# Reshaping a minibinder against a phage tail assembly protein

The surface covered by the binder joined an exposed loop of the target, bearing both hydrophobic and polar side chains, to neighboring helices and the end of the chain. The target was a phage tail assembly protein from Bacillota, possibly a single domain of it, and the binder was 91 residues long.

Target sequence: MEKLILKKPLEYEGKKYEELQYDLDKLTGDDLLTVEAEVTISGTLAPVMDLSKAYQAAVFARSAKIDYAMMRKLSAKDFTNATSAVMAFFGE

Starting binder sequence: QSIFDKYMEEAKYFLQSAYIQYKKIKRAGKMTKEELAELLYNHGMAEKKLAKAEEVAKKYGANEIEKAALIEWAIQIDIVAKMIAKLIANN

This is the structural model for those sequences.
Amino acid sequence: MEKLILKKPLEYEGKKYEELQYDLDKLTGDDLLTVEAEVTISGTLAPVMDLSKAYQAAVFARSAKIDYAMMRKLSAKDFTNATSAVMAFFGE
Amino acid sequence: QSIFDKYMEEAKYFLQSAYIQYKKIKRAGKMTKEELAELLYNHGMAEKKLAKAEEVAKKYGANEIEKAALIEWAIQIDIVAKMIAKLIANN
């Protein structure tokens, strides 16, 4: 279990978040394929999906068990930190 | 299709090529000198093309979308560089 400490706290659906807890190691191949399908249906097309910001954000959201819409409300810095963590995980 | 867009697409292509090769080598558990040379070439070309995109952007004045793209892909290029460095250290 990892945590992302938010540079800018976020309020979402009546709850205030100062950090997001996530666990990329719990993700299965089924999780990643499901996220890829969802992102593709939403209009993201990429030759190498691992390098897509939209895919990276969706993978993070699934690992944190939060709505994708919440990722869109993060500050740019927090969004970048979250997606960079996923990109680094893809390289492990 | 601007010259900026051309260089950005080339940078993305080369970084994608480096990343695909990195994953193949990681899966194989070993790396030849030829594979390392290909990794370094593709990653270096990604850096070179991003630098060309940045040069063009400075000449014409990049908009906010273009500035964000330059930052984003520079970060991804750096992350892949660290992957390659770790691969080299382990081989």
């Amino acid at each position: 279990m990892e945590k992302l400490i938010l540079k800018k706290p976020l309020e979402y659906e009546g709850k205030k978040y100062e950090e997001l807890q996530y666990d990329l190691d719990k993700l299965t191949g089924d999780d990643l394929l499901t996220v890829e399908a969802e992102v593709t249906i939403s209009g993201t097309l990429a030759p190498v999906m691992d390098l897509s910001k939209a895919y990276q954000a969706a993978v993070f959201a699934r690992s944190a068990k939060i709505d994708y819409a919440m990722m869109r409300k993060l500050s740019a810095k927090d969004f970048t930190n979250a997606t960079s963590a996923v990109m680094a995980f893809f390289g492990e | 299709q601007s010259i900026f867009d051309k260089y950005m697409e080339e940078a993305k292509y080369f970084l994608q090529s480096a990343y695909i090769q990195y994953k193949k080598i990681k899966r194989a558990g070993k790396m030849t000198k030829e594979e390392l040379a290909e990794l370094l070439y593709n990653h270096g070309m990604a850096e070179k093309k991003l630098a060309k995109a940045e040069e063009v952007a400075k000449k014409y004045g990049a908009n906010e979308i273009e500035k964000a793209a330059l930052i984003e892909w520079a970060i991804q290029i750096d992350i892949v560089a660290k992957m390659i460095a770790k691969l080299i250290a382990n081989n």

The starting binder's first helix ran past the target's loop residues Val48, Asp50 and Leu51 toward Phe90, Gly91 and Glu92. Its third helix met the target's Leu51, Lys53, Gln56, Ser84, Met87 and Gly91.

All structures and binding effects described here were computed, and none was tested by experiment. Each round made substitutions in the best binder so far, the incumbent, and compared the variant with it.

## Round 1: lysine 23 to valine

Changing lysine 23 to valine was predicted to be damaging. From the first helix, Lys23 had donated a hydrogen bond to the backbone of the target's Phe90. Valine is short and has no side-chain donor, which may explain why the variant could not be placed reliably. The starting design remained the incumbent.

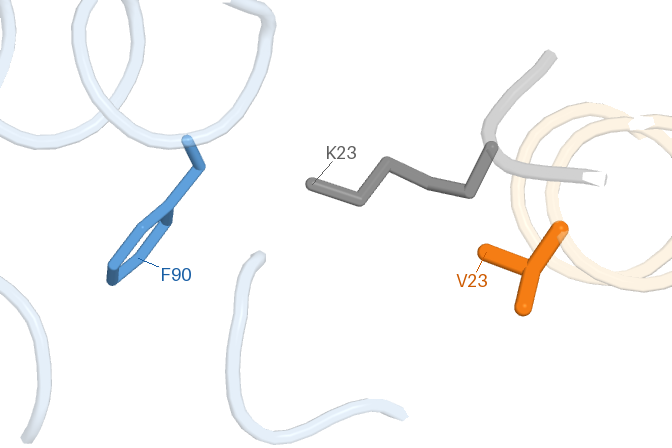
Lysine 23 to valine near the target's Phe90, with the old side chain in gray, the new one in orange and target residues in blue. These views use one predicted model apiece and draw its polar contacts as dashes; only those that persist from model to model count as bonds in the text.

## Round 2: lysine 26 to histidine and glutamine 76 to methionine

With lysine 26 changed to histidine and glutamine 76 to methionine, the design was predicted to bind worse. Lys26 had touched the target's Glu92 and hydrogen-bonded to its backbone, while Gln76, in the third helix, had bonded to the target's Gln56 and Leu51 backbone. No dependable complex emerged, and this round could not separate the two effects. Neither substitution was kept.

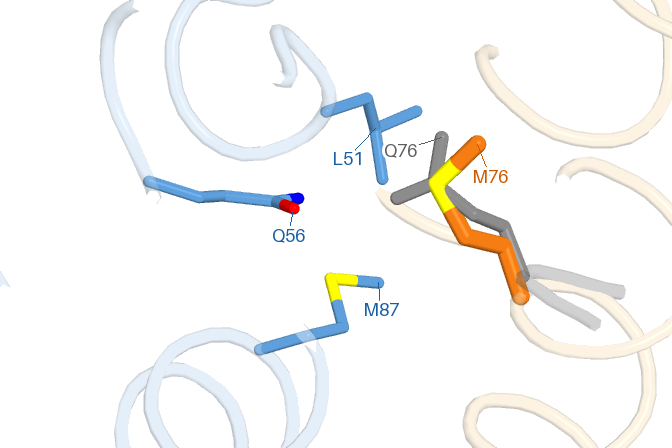
Glutamine 76 to methionine, with the target's Leu51, Gln56 and Met87.

## Round 3: leucine 15 to alanine and glutamine 16 to serine

Substituting leucine 15 to alanine together with glutamine 16 to serine was predicted to be damaging. In the first helix, Leu15 had grazed the target's Leu51, and Gln16 had rested against Val48 and Leu51. Shortening both plausibly uncovered this hydrophobic patch, although the variant's position was uncertain. The pair was discarded.

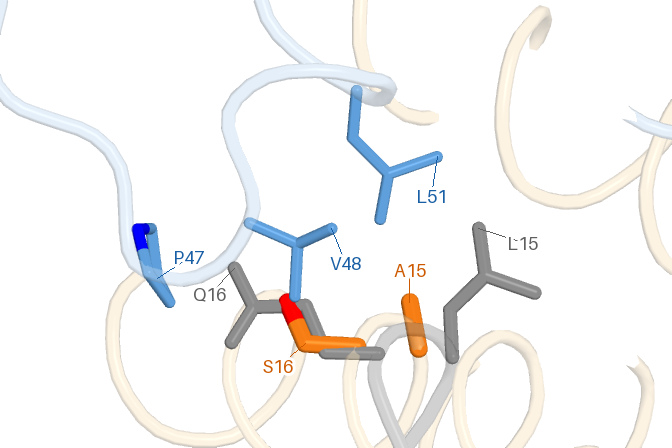
Leucine 15 to alanine and glutamine 16 to serine, with the target's Pro47, Val48 and Leu51.

## Round 4: isoleucine 75 to asparagine

The isoleucine 75 to asparagine variant was predicted to bind better. Ile75, in the third helix, had only brushed the target's Thr80 and Ser84, whereas the asparagine amide hydrogen-bonded to Ser84. In this setting, the new bond may have outweighed a lost contact between the binder's Trp73 and the target's Leu51. The variant became the incumbent.

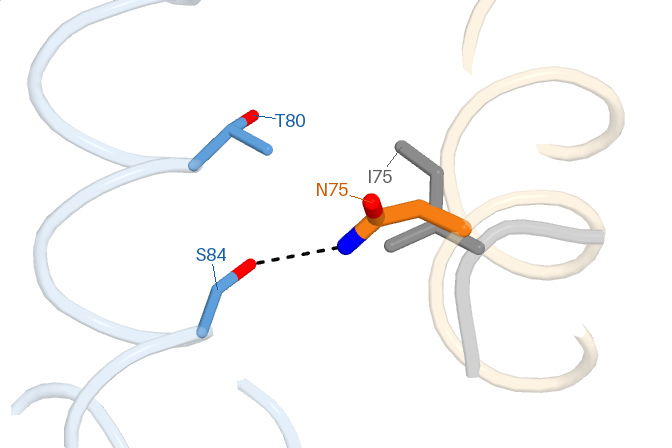
Isoleucine 75 to asparagine, with the target's Thr80 and Ser84.

## Round 5: glutamine 76 to methionine

On its own, glutamine 76 to methionine was predicted to be severely damaging. Methionine has comparable length but lacks the amide that had bonded to the target's Gln56 and Leu51 backbone. The variant had no convincing placement, suggesting that filling this polar site was not enough. Gln76 stayed.

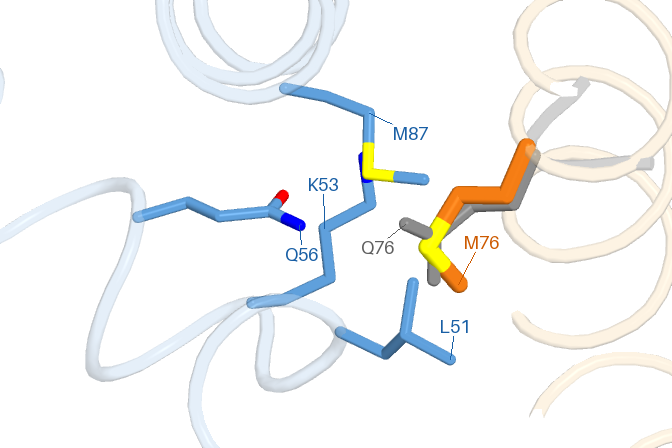
Glutamine 76 to methionine, with the target's Leu51, Lys53, Gln56 and Met87.

## Round 6: tyrosine 19 to asparagine and methionine 83 to isoleucine

A variant combining tyrosine 19 to asparagine with methionine 83 to isoleucine was predicted to bind far worse. Tyr19, in the first helix, had spanned the target's Val48, Asp50, Leu51 and Met87 and hydrogen-bonded to Asp50. Met83, in the third, had lain against the target's Met87 and Gly91. Both replacements have less reach, so either could have accounted for the unsettled complex. Both were dropped.

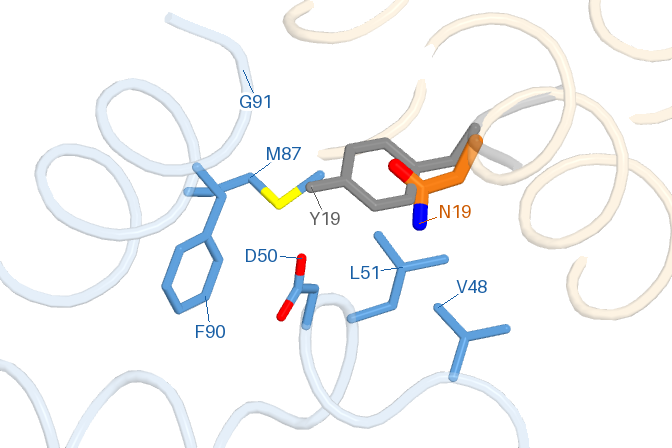
Tyrosine 19 to asparagine, laid onto the earlier design's pose, with the target's Val48, Asp50, Leu51, Met87, Phe90 and Gly91.

## Round 7: lysine 23 to glutamate

Lysine 23 to glutamate was predicted to be highly damaging and was rejected. A charged carboxylate cannot replace lysine's amine as a donor to the target's Phe90 backbone, and it might also be repelled by the target's nearby Asp50. No reliable binding arrangement was found.

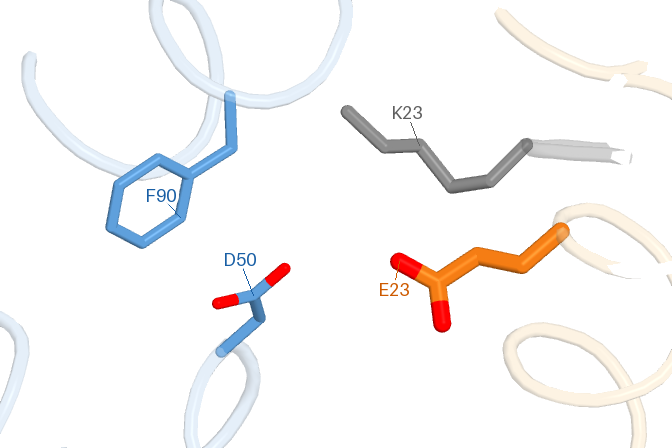
Lysine 23 to glutamate, with the target's Asp50 and Phe90.

## Round 8: lysine 23 to tyrosine

Changing lysine 23 to tyrosine gave a design predicted to bind much worse. Tyrosine can donate a hydrogen bond, but its rigid ring probably could not present the hydroxyl to the target's Phe90 backbone as lysine had presented its amine. The variant's placement was doubtful, and Lys23 remained.

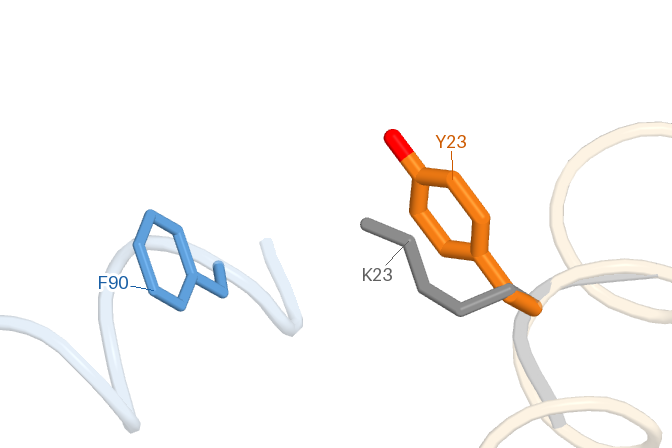
Lysine 23 to tyrosine, laid onto the earlier design's pose, with the target's Phe90.

## Round 9: glutamine 76 to isoleucine

The glutamine 76 to isoleucine variant was predicted to bind far worse. Like methionine, isoleucine offers no polar group to the target's Gln56 or Leu51 backbone, and it too yielded no trustworthy complex. A shared result for flexible and branched side chains pointed to the missing amide. The incumbent stood.

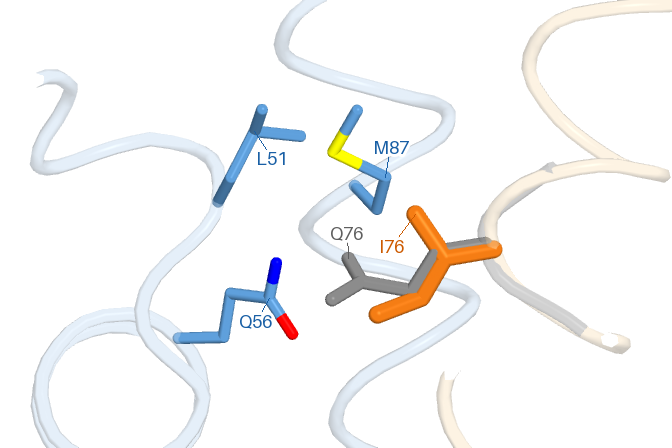
Glutamine 76 to isoleucine, laid onto the earlier design's pose, with the target's Leu51, Gln56 and Met87.

## Round 10: lysine 23 to tyrosine and methionine 83 to valine

Pairing lysine 23 to tyrosine with methionine 83 to valine was predicted to be severely damaging. The pair removed the amine bonded to the target's Phe90 and shortened the side chain covering Met87 and Gly91, leaving the complex ill-defined. Tyrosine alone had fared similarly, so little could be inferred about valine. Neither was retained.

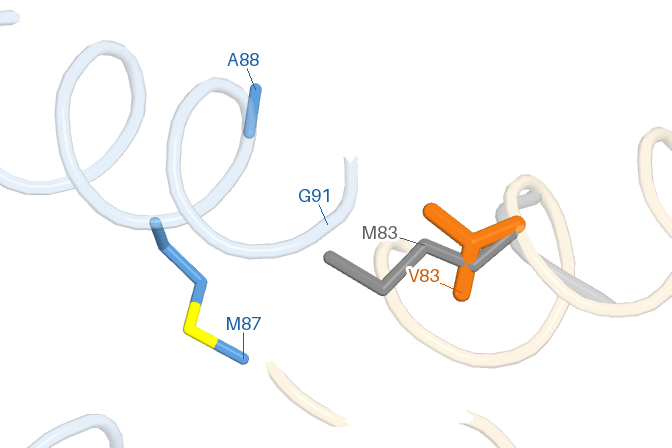
Methionine 83 to valine, laid onto the earlier design's pose, with the target's Met87, Ala88 and Gly91.

## Round 11: leucine 15 to methionine

Leucine 15 to methionine was predicted to be tolerated, with essentially no change in binding. Flexible methionine settled against the target's Leu51, which leucine had only skimmed, and the binder's Gln16 gained contact with Pro47. The added contact brought no evident benefit, and Leu15 was kept.

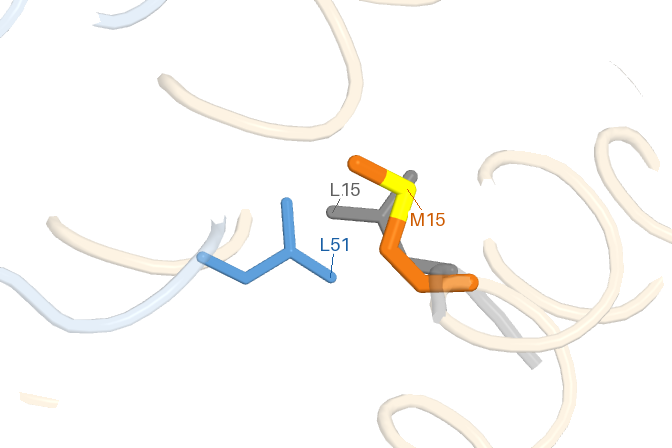
Leucine 15 to methionine, with the target's Leu51.

## Round 12: lysine 24 to glycine and glutamate 72 to phenylalanine

With lysine 24 changed to glycine and glutamate 72 to phenylalanine, the design was predicted to bind far better and became the incumbent. Position 24, in the first helix, had no persistent target contact before or after. In the third helix, Phe72 lay against the target's Lys53 as glutamate had, and a ring may suit the hydrocarbon stem of that lysine.

Elsewhere, the binder's Leu15 and Gln16 gained packing against Leu51 and Pro47, respectively, and Lys26 bonded to the Gly91 backbone, while Gln76 lost its bond to the Leu51 backbone. Because the substitutions came together, neither could be given the credit.

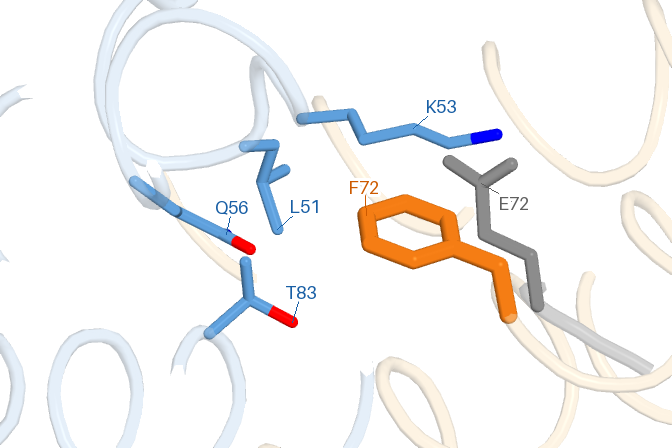
Glutamate 72 to phenylalanine, with the target's Leu51, Lys53, Gln56 and Thr83.

## Round 13: asparagine 75 to isoleucine

The reversion of asparagine 75 to isoleucine was predicted to be strongly advantageous. The hydrogen bond to the target's Ser84 disappeared, leaving slight contact with Thr80 and Ser84, while the binder's Gln76 gained packing against Leu51. These contacts hardly explained so large a gain. The contrast with round 4 suggested that the preference here depended on Gly24, Phe72 or both. This variant became the incumbent.

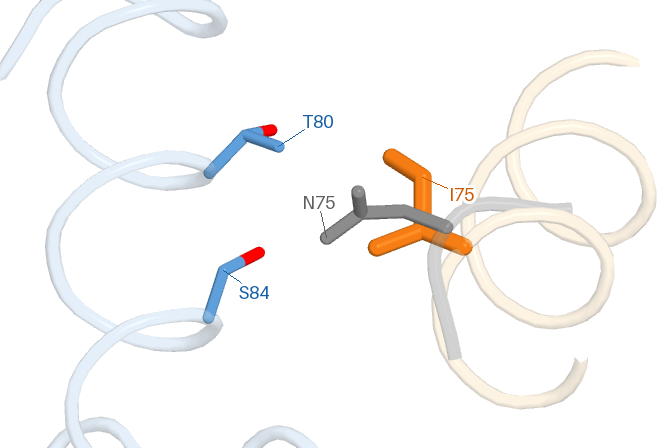
Asparagine 75 to isoleucine, with the target's Thr80 and Ser84.

## Round 14: phenylalanine 72 to arginine

Phenylalanine 72 to arginine was predicted to be highly damaging. In the incumbent, the ring rested on the target's Lys53 and Gln56. Arginine removed that nonpolar face and brought a positive charge toward Lys53, either of which might explain why no stable placement emerged. Phe72 stayed.

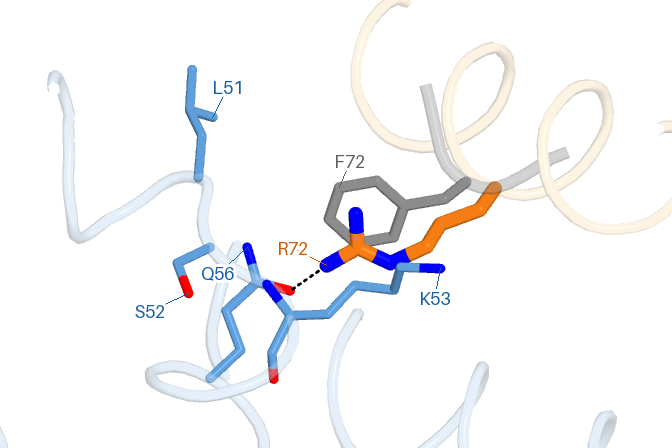
Phenylalanine 72 to arginine, with the target's Leu51, Ser52, Lys53 and Gln56.

## Round 15: phenylalanine 72 to aspartate

The phenylalanine 72 to aspartate variant was predicted to bind much worse and was set aside. Aspartate touched the target's Lys53 and formed a salt bridge with it, but did not reach Gln56. The binder's Gln76 regained its bond to the Leu51 backbone, while Tyr19 lost contact with Leu51. An exposed ion pair, which competes with water, was apparently a poor exchange for the ring's broad packing.

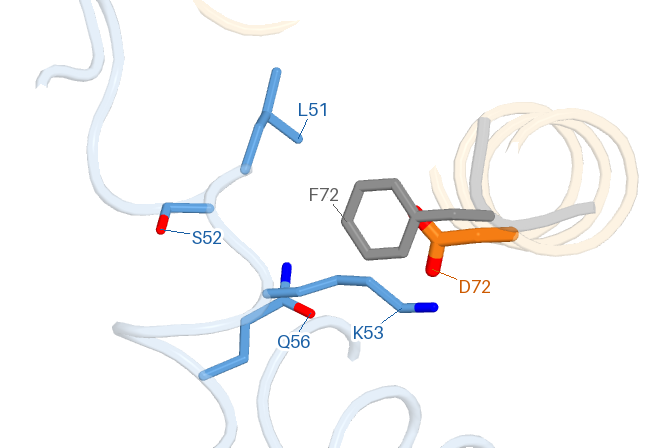
Phenylalanine 72 to aspartate, with the target's Leu51, Ser52, Lys53 and Gln56.

## Round 16: lysine 23 to glycine

Changing lysine 23 to glycine was predicted to be severely damaging. The bond to the target's Phe90 vanished with the side chain, as did packing between the binder's Tyr22 and Gly91, Phe72 and Gln56, and Gln76 and Leu51. Losses in both helices suggested that Lys23 helped seat the whole binder, though glycine can also loosen a helix. Lysine was retained.

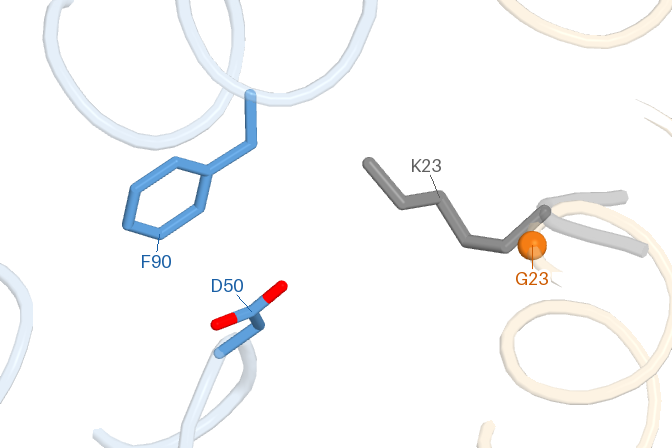
Lysine 23 to glycine, with the target's Asp50 and Phe90.

## Round 17: lysine 26 to histidine

Alone, lysine 26 to histidine was predicted to bind about as well as the incumbent. Histidine leaned against the target's Glu92 but gave up lysine's hydrogen bonds to the Gly91 and Glu92 backbone. Those bonds at the chain's end thus seemed dispensable, making Met76 the likelier cause of the round 2 result. With no gain, Lys26 stayed.

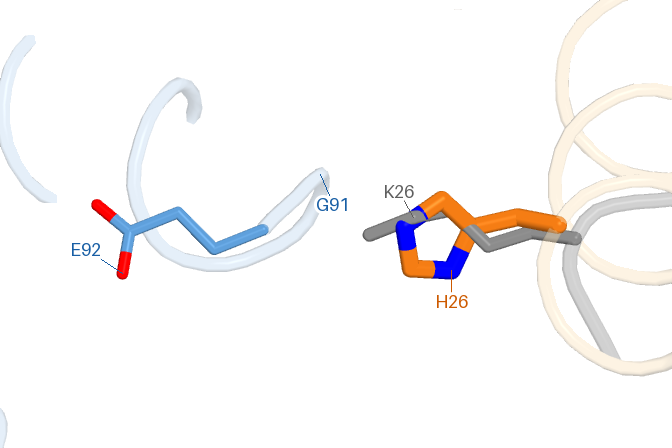
Lysine 26 to histidine, with the target's Gly91 and Glu92.

## Round 18: leucine 15 to phenylalanine

Leucine 15 to phenylalanine was predicted to be very damaging. The ring made fuller contact with the target's Leu51, but the binder's Gln16 parted from Pro47, Gln76 from Leu51, and Lys26 lost its bond to the Glu92 backbone. A rigid ring may have shifted the binder where pliable methionine had been accommodated. It was not adopted.

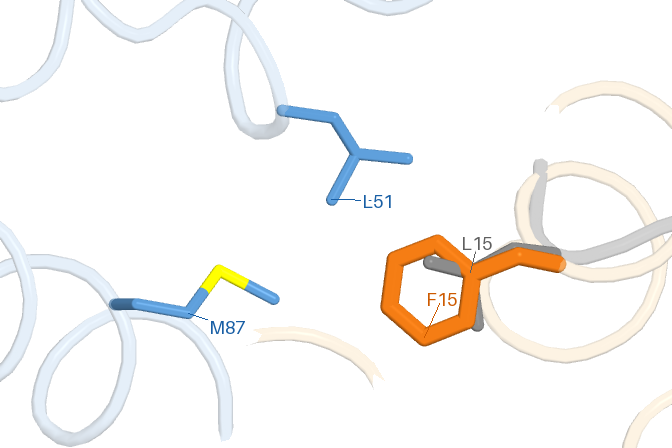
Leucine 15 to phenylalanine, with the target's Leu51 and Met87.

## Round 19: lysine 23 to phenylalanine

With lysine 23 changed to phenylalanine, the design was predicted to bind far worse. The ring only grazed the target's Phe90 and could not bond to its backbone. Packing was also lost between the binder's Tyr22 and Gly91, Gln76 and Leu51, and Met83 and the target's Met87. Bulk apparently could not replace the amine, and the incumbent stood.

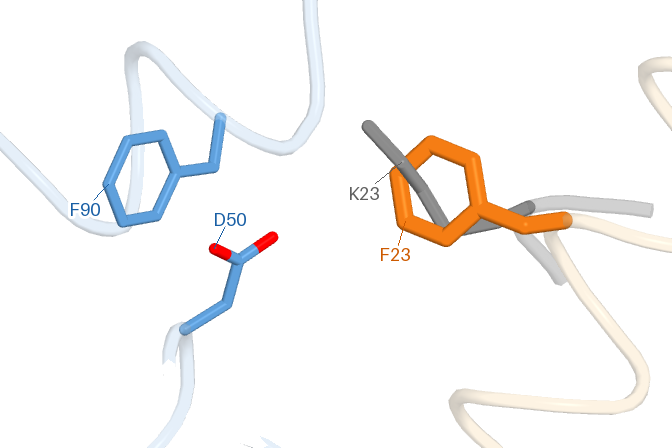
Lysine 23 to phenylalanine, with the target's Asp50 and Phe90.

## The resulting design

The best design came from round 13. It was predicted to bind far better than the start, with a confidently modeled interface. Since position 75 had reverted, its only net substitutions were lysine 24 to glycine and glutamate 72 to phenylalanine.

Final binder sequence: QSIFDKYMEEAKYFLQSAYIQYKGIKRAGKMTKEELAELLYNHGMAEKKLAKAEEVAKKYGANEIEKAALIFWAIQIDIVAKMIAKLIANN

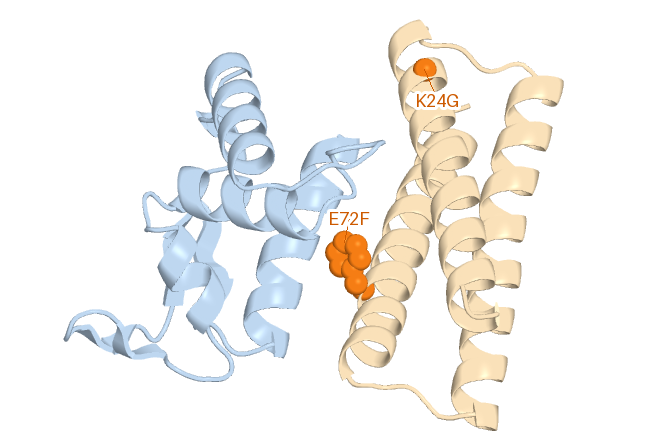
The whole final complex, with the target in pale blue, the binder in pale orange and side chains that differ from the start as orange spheres.

## What the predictions favored

The predictions favored a long, flexible donor at binder position 23, directed at the target's Phe90 backbone, and every replacement tried for lysine was disfavored. They also favored an amide at 76, facing the target's Gln56, over a hydrophobic side chain. At 72, an aromatic ring across the target's Lys53 and Gln56 was preferred to either charge, even one forming a salt bridge. With Phe72 and Gly24 present, isoleucine was preferred at 75.

In the models, the binder's Gln16, Tyr19, Ile20 and Trp73 covered the target's loop, with Tyr19 also bonding to Asp50. Its Tyr22, Ile79 and Met83 covered the helical surface around Ser84, Met87 and Gly91. None of these was substituted alone, so the case for keeping their size and chemistry was less direct. Position 26 accepted lysine or histidine, and position 15 leucine or methionine. The predictions argued against phenylalanine at 15, and against adding a local contact at the expense of the fit across both helices.